# Tuning a nanobody against hydroxymyristoyl-ACP dehydratase

A glutamine near the end of a helix, able both to donate and to accept hydrogen bonds, marks this site on hydroxymyristoyl-ACP dehydratase from the Terrabacteria group. The binder is a nanobody, numbered sequentially along its chain. All structures and outcomes here are computed, not measured.

Target sequence: MNLFPLERITTIDPGKKAQAWQNVPHTLSFFSTHFPRFPVVPGVLLLGNFAELAAWLLNEQTGQQWKLAGAERVRFMHFVKPGDQMEVAVELKKLSVESALLSGTIQVAGKVVVTARQIRLFPIGKGVDS

Starting nanobody: EVQLVESGGGLVQAGGSLRLFCAASGFTVSGYMMAWLRQAPGKRREWVALIGRLGRKSYADSVKDRFTISRDNAKNTVSLQMNSLKPEDTAIYFCARRLPSGRFLWGQGTQVTVSS

Backbone model:
């Protein structure tokens, strides 16, 4: 479960592109115990934001639940700090009955801070063709 | 009861066309991602085409630009228009929907045979 779930999810292009907002509160407990002098959001939590938005977009198109299978070609260009407002966006690149591939970006104050070129999800279920 | 029934298969010459139909009962096709899959003799079942709830279509590379999936919400059917057919398209074709359990709901299939 994400420590700070996405807010205000909107559809830019139904079933293809979505964006969401996420404020980074100063009061998150991991800032006080994890990097108290230079609080930053760990990269693994930012991947969680991509996964959450991607799964939402895929559910909109398919009616199925999806989970993150992996992410590749991820670049962390700038730190995300308390007080930042993140704009998370994903775009569906490929969809089959067994998998989906998306790309994603996170921006803060109009500046791209994270990109992910390959975000892969699989549908949740027993996974049997019978 | 939830059912899918495929029809429209048959024998066709290479280069020809065929249209398959899938009639759904017990649910509305517009509420789900619907798919066509096929199984050739001695091979695993492979997906061919899908249409999402919001109308987005996707195709396997082997049939792209030759096959078109469509949905008719008024008749509660899904169809597959197959053009420029090749002998390697010979297979039993299945209409499918994924159930909440993660299993596919299938019809009985319809045979398509493409002669050279």
């Amino acid at each position: 479960m994400n420590l700070f779930p996405l807010e205000r999810i909107t559809t830019i292009d139904p079933g293809k592109k979505a964006q969401a907002w996420q404020n980074v509160p100063h009061t998150l407990s991991f800032f006080s115990t994890h990097f108290p002098r230079f609080p930053v959001v760990p990269g693994v939590l930012l991947l969680g934001n991509f996964a959450e938005l991607a799964a939402w977009l895929l559910n909109e198109q398919t009616g199925q639940q999806w989970k993150l299978a992996g992410a590749e070609r991820v670049r962390f260009m700038h730190f995300v700090k308390p007080g930042d407002q993140m704009e998370v966006a994903v775009e569906l690149k490929k969809l089959s009955v067994e998998s989906a591939l998306l790309s994603g970006t996170i921006q803060v104050a109009g500046k791209v801070v994270v990109t992910a070129r390959q975000i892969r999800l699989f549908p949740i279920g027993k996974g049997v063709d019978s | 009861e939830v059912q899918l029934v495929e029809s429209g298969g048959g024998l066709v010459q290479a280069g020809g066309s065929l249209r398959l139909f899938c009639a759904a009962s017990g649910f509305t096709v517009s509420g789900y991602m619907m798919a066509w899959l096929r199984q050739a003799p001695g091979k695993r079942r492979e997906w061919v085409a899908l249409i999402g709830r919001l109308g987005r279509k996707s195709y396997a590379d082997s049939v792209k630009d030759r096959f078109t999936i469509s949905r008719d919400n008024a008749k509660n059917t899904v169809s597959l228009q197959m053009n420029s057919l090749k002998p390697e398209d010979t297979a039993i074709y299945f209409c499918a929907r994924r159930l909440p359990s993660g299993r596919f709901l299938w019809g009985q299939g319809t045979q398509v045979t493409v002669s050279s």

The nanobody's CDR2 loop meets target Gln61, while CDR3 runs past target Gln64 toward the C-terminal tail. Every mutation is in the binder, and each mutant is built on and compared with the best design so far.

## 1. What follows from arginine 98 to alanine and phenylalanine 104 to tyrosine?

Prediction: A gain, and both CDR3 mutations are kept. Ala98 still touches target Gln64 but gives up arginine's hydrogen bonds and its salt bridge to target Glu98. Tyr104 stays against target Val97 and leaves Asp129. These contacts do not explain the improvement.

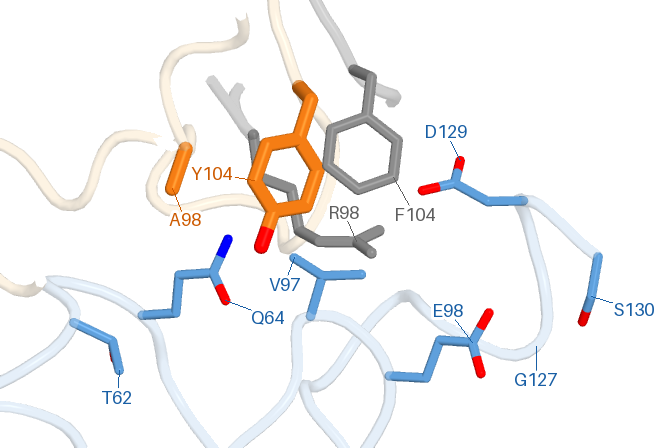
Arginine 98 to alanine and phenylalanine 104 to tyrosine near target Gln64, Val97 and Glu98, with old side chains gray, new ones orange and target residues blue. Dashes in these pictures mark polar contacts in a single prediction; only those that persist from model to model count as bonds in the text.

## 2. What about glycine 52 to threonine, leucine 54 to tyrosine, leucine 99 to glutamate and arginine 103 to glycine?

Prediction: Binding improves, so all four carry forward. In CDR2, Thr52 supplies a hydrogen bond to target Gln61, which glycine only grazed. Tyr54 extends leucine's packing to target Gly15 and bonds to Glu60, though a backbone bond to Gln61 goes. In CDR3, Gly103 gains a backbone bond to target Gln64, and Glu99 keeps one. The added bonds may help, but no mutation is tested alone.

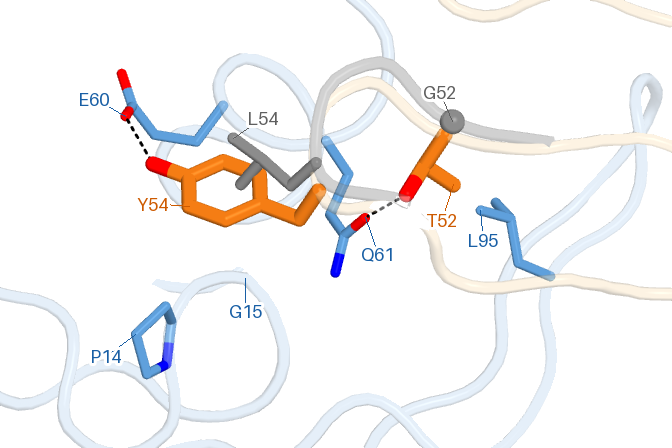
Leucine 54 to tyrosine and glycine 52 to threonine beside target Pro14, Glu60 and Gln61.

## 3. How do threonine 52 to methionine and tyrosine 104 to leucine fare?

Prediction: They are expected to hurt. Met52 touches target Gln61 and Leu95 but has no hydroxyl to hold the hydrogen bond. Leu104 merely brushes the target, whereas tyrosine lay against Val97, Gly127 and Val128.

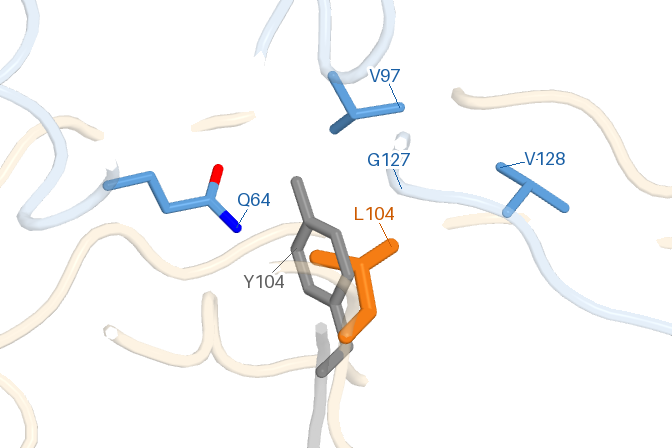
Tyrosine 104 to leucine near target Val97, Gly127 and Val128.

## 4. What do methionine 33 to phenylalanine and tyrosine 54 to leucine do?

Prediction: Binding is essentially unchanged, and neither is kept. Phe33, in CDR1, rests on target Thr62 as methionine did. Leu54 loses the bond to target Glu60 but still covers Pro14, Glu60 and Gln61, suggesting that this bond is dispensable.

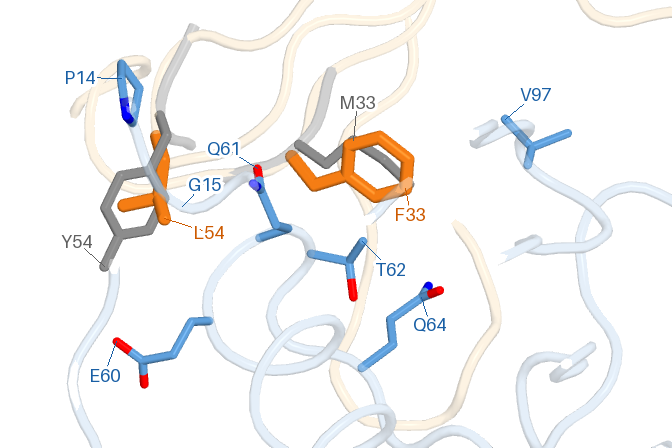
Tyrosine 54 to leucine and methionine 33 to phenylalanine near target Pro14, Glu60 and Thr62.

## 5. What comes of threonine 52 to glycine, tyrosine 54 to phenylalanine, arginine 56 to valine and alanine 98 to arginine?

Prediction: A large loss. Gly52 surrenders the hydrogen bond to target Gln61, while Phe54 keeps tyrosine's packing without its Glu60 bond. Val56 trades bonds to the backbone of target Leu92 and Lys93 for packing on Lys16 and Gln61. Arg98 bonds to target Gln64, but binder residues 99 and 103 stop doing so, perhaps displaced by its bulk.

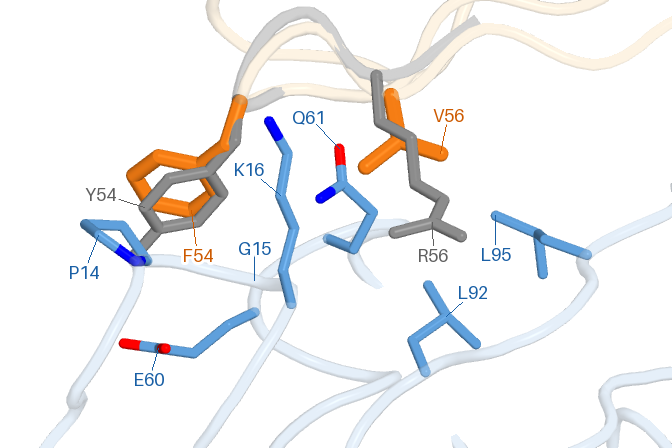
Tyrosine 54 to phenylalanine and arginine 56 to valine near target Lys16, Glu60 and Leu92.

## 6. How does the model treat arginine 53 to asparagine and tyrosine 104 to arginine?

Prediction: This mutant is far less likely to bind. It finds no reliable position on the target, so its contacts cannot be read. Previously, Arg53 bonded to the target backbone at Asn59, Glu60 and Gln61, and Tyr104 covered two valines. Shortening one and charging the other may weaken both loops' grip.

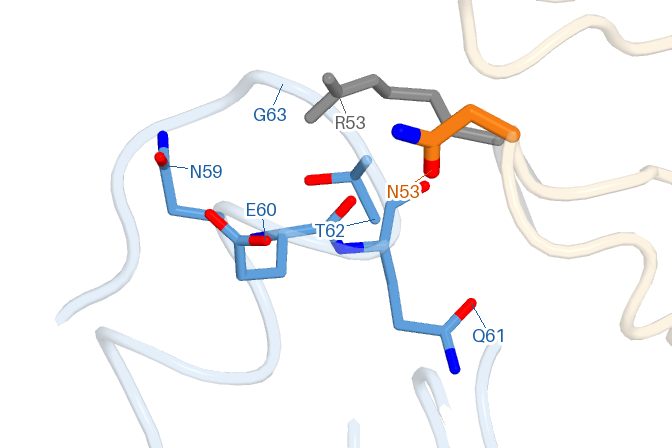
Arginine 53 to asparagine, laid onto the earlier design's pose, beside target Asn59, Glu60 and Gln61.

## 7. What is the effect of arginine 56 to isoleucine and serine 101 to aspartate?

Prediction: They are expected to help, and both join the best design so far. Ile56 gives up arginine's bonds to the target backbone and lies against Lys16 and Gln61, removing a positive charge near that lysine. Serine hardly reached the tail, but Asp101 forms a salt bridge and a backbone bond with target Lys126. Better charge matching plausibly contributes.

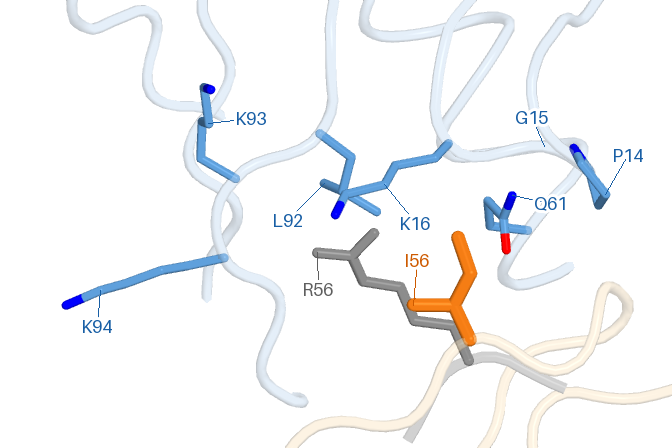
Arginine 56 to isoleucine near target Lys16, Gln61 and Leu92.

## 8. What happens with glutamate 99 to aspartate and glycine 102 to leucine?

Prediction: Binding is reduced. Asp99 preserves the backbone bond to target Gln64. Leu102 loses glycine's bond to target Gly127, and binder Asp101 lets go of Lys126. A side chain at 102 may disturb the loop's fit to the tail.

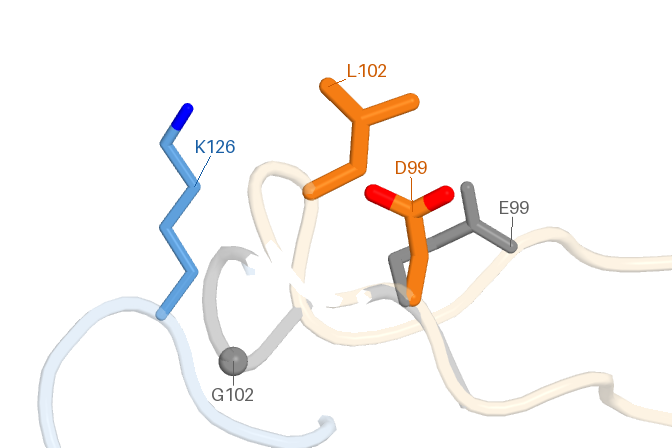
Glycine 102 to leucine and glutamate 99 to aspartate near target Lys126, with the old binder laid onto the new pose.

## 9. Where do arginine 53 to tyrosine and tyrosine 54 to valine lead?

Prediction: To a loss. Tyr53 keeps the backbone bond with target Gln61 but bonds to Glu60 in place of Asn59. Val54 scarcely reaches target Pro14 and Gln61, and is probably too short to cover tyrosine's patch.

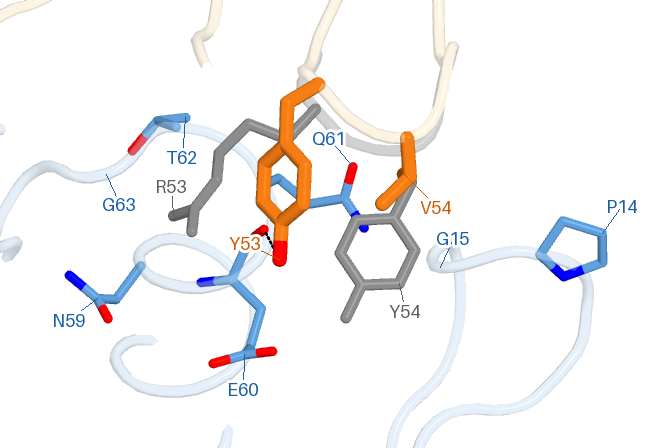
Arginine 53 to tyrosine and tyrosine 54 to valine beside target Pro14, Asn59 and Gln61.

## 10. What about aspartate 101 to asparagine and tyrosine 104 to leucine?

Prediction: The mutant is less likely to bind. Asn101 has aspartate's shape without its charge, and both the salt bridge and the backbone bond to target Lys126 disappear. Leu104 only skims target Val128, without the ring's broad packing.

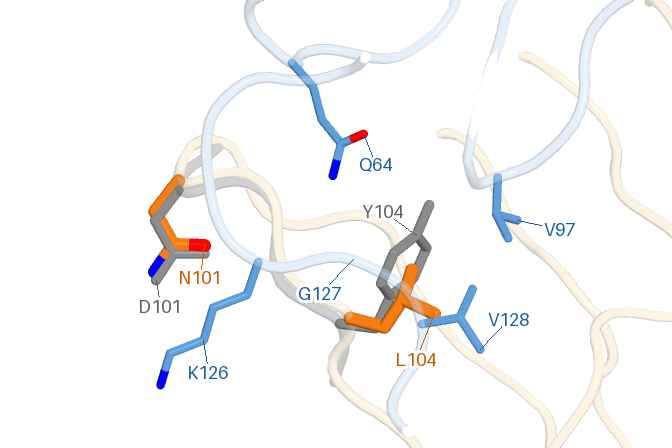
Tyrosine 104 to leucine and aspartate 101 to asparagine near target Val97, Lys126 and Val128.

## 11. How do arginine 53 to lysine, glycine 102 to methionine, glycine 103 to isoleucine and tyrosine 104 to tryptophan fare?

Prediction: Binding falls sharply. Lys53 retains the charge but misses target Asn59. Met102 shifts to target Pro123 and Ile124, Ile103 loses the Gln64 bond, and Trp104 holds only Val97. The salt bridge to target Lys126 also breaks, suggesting that the added bulk rearranges CDR3.

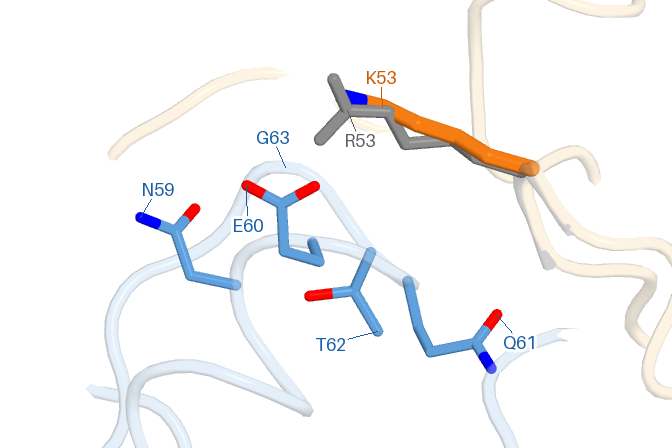
Arginine 53 to lysine beside target Asn59, Glu60 and Gln61.

## 12. What follows from isoleucine 56 to glutamate, proline 100 to leucine, glycine 102 to arginine and tyrosine 104 to phenylalanine?

Prediction: A steep loss. Glu56 gains a salt bridge to target Lys16, and Arg102 spreads along the tail, though without glycine's Gly127 bond. Leu100, like proline, makes little contact. Phe104 keeps target Val97 but leaves Gly127 and Val128. The new contacts apparently cannot offset what is given up.

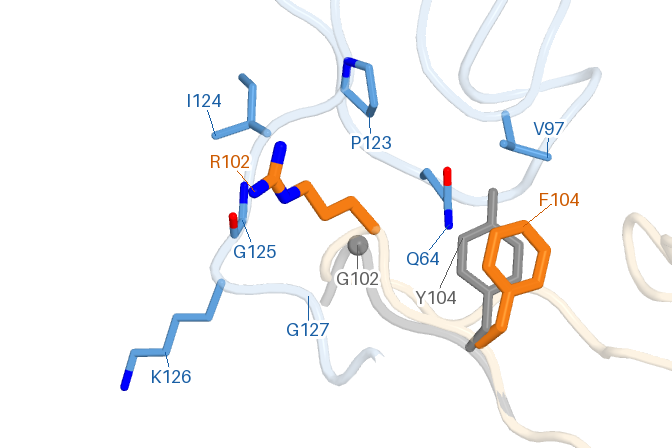
Glycine 102 to arginine and tyrosine 104 to phenylalanine near target Val97 and Pro123 through Gly127.

## 13. What do glycine 102 to aspartate and tyrosine 104 to glutamate do?

Prediction: They are expected to hurt badly, and the model cannot place this mutant with confidence. Glycine's bond to target Gly127 and tyrosine's packing may both be at stake, since a carboxylate is a poor partner for target Val97 and Val128.

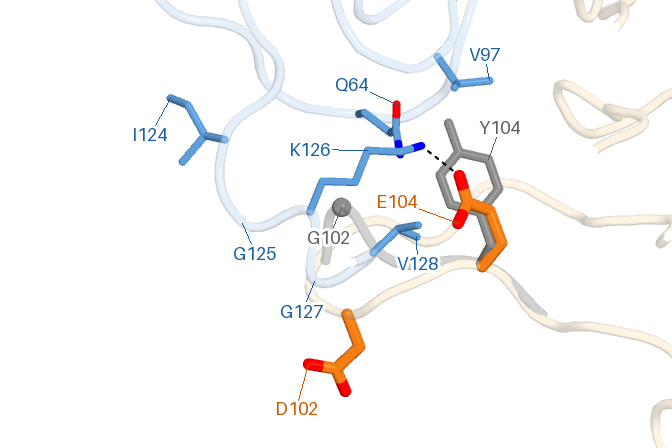
Tyrosine 104 to glutamate and glycine 102 to aspartate near target Val97, Gly127 and Val128.

## 14. What comes of glutamate 99 to histidine and tyrosine 104 to leucine?

Prediction: Binding weakens. His99 keeps the backbone bond to target Gln64, as every residue tried there does. Leu104 loses the ring's packing on both target valines, and binder Asp101 detaches from Lys126. Tyrosine may help hold the tail in place.

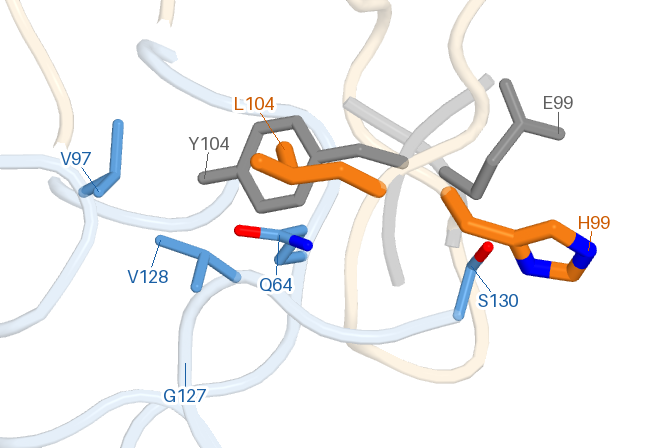
Tyrosine 104 to leucine and glutamate 99 to histidine near target Gln64, Val97 and Val128.

## 15. What happens with alanine 98 to valine and glycine 102 to arginine?

Prediction: The mutant is much less likely to bind. Val98, though larger than alanine, has less contact with target Gln64. Arg102 moves onto target Pro123, Ile124 and Gly125. Backbone bonds to target Gln64, Lys126 and Gly127 are lost, consistent with a crowded loop.

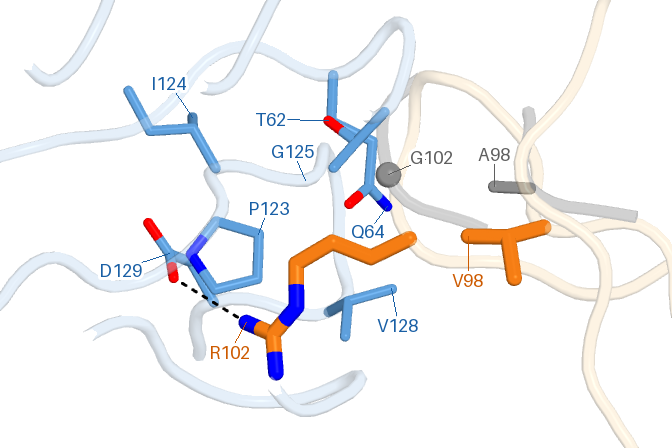
Glycine 102 to arginine and alanine 98 to valine near target Gln64, Pro123 and Ile124.

## 16. What is the effect of tyrosine 54 to threonine and glycine 102 to valine?

Prediction: A loss. Thr54 bonds to target Gln61 but abandons Pro14, Gly15 and Glu60. Val102 trades the bond with target Gly127 for packing earlier in the tail, and binder Asp101 again releases Lys126.

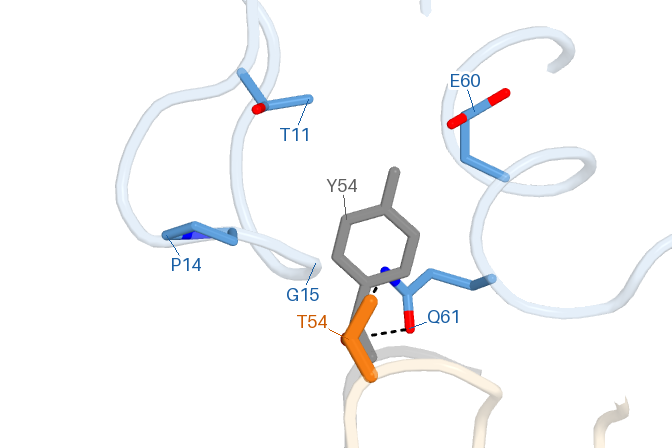
Tyrosine 54 to threonine near target Pro14, Glu60 and Gln61.

## What does this target want from a binder?

The best design overall is mutant 7, which includes the mutations of mutants 1 and 2. Its interface is confidently modelled, and its predicted binding is far better than the starting nanobody's.

Final nanobody: EVQLVESGGGLVQAGGSLRLFCAASGFTVSGYMMAWLRQAPGKRREWVALITRYGIKSYADSVKDRFTISRDNAKNTVSLQMNSLKPEDTAIYFCARAEPDGGYLWGQGTQVTVSS

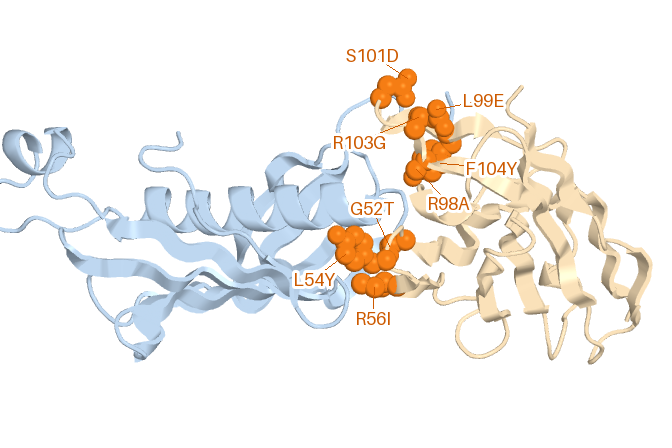
The final complex, with the target pale blue, the binder pale orange and side chains that differ from the start as orange spheres.

Mutations always came in groups, so single-position preferences are inferred. Around target Gln61, the predictions favor a small hydrogen-bonding residue at binder position 52 and arginine at 53 to reach the helix backbone. They favor tyrosine or perhaps leucine at 54 to cover target Pro14, and isoleucine at 56 beside target Lys16.

In CDR3, they favor a small Ala98 and backbone bonds from positions 99 and 103 to target Gln64. Toward the tail, they favor Asp101 opposite target Lys126, flexible glycines at 102 and 103, and Tyr104 across target Val97 and Val128. They argue against short side chains at 54, bulk at 98, replacing either glycine, and leucine or charged residues at 104.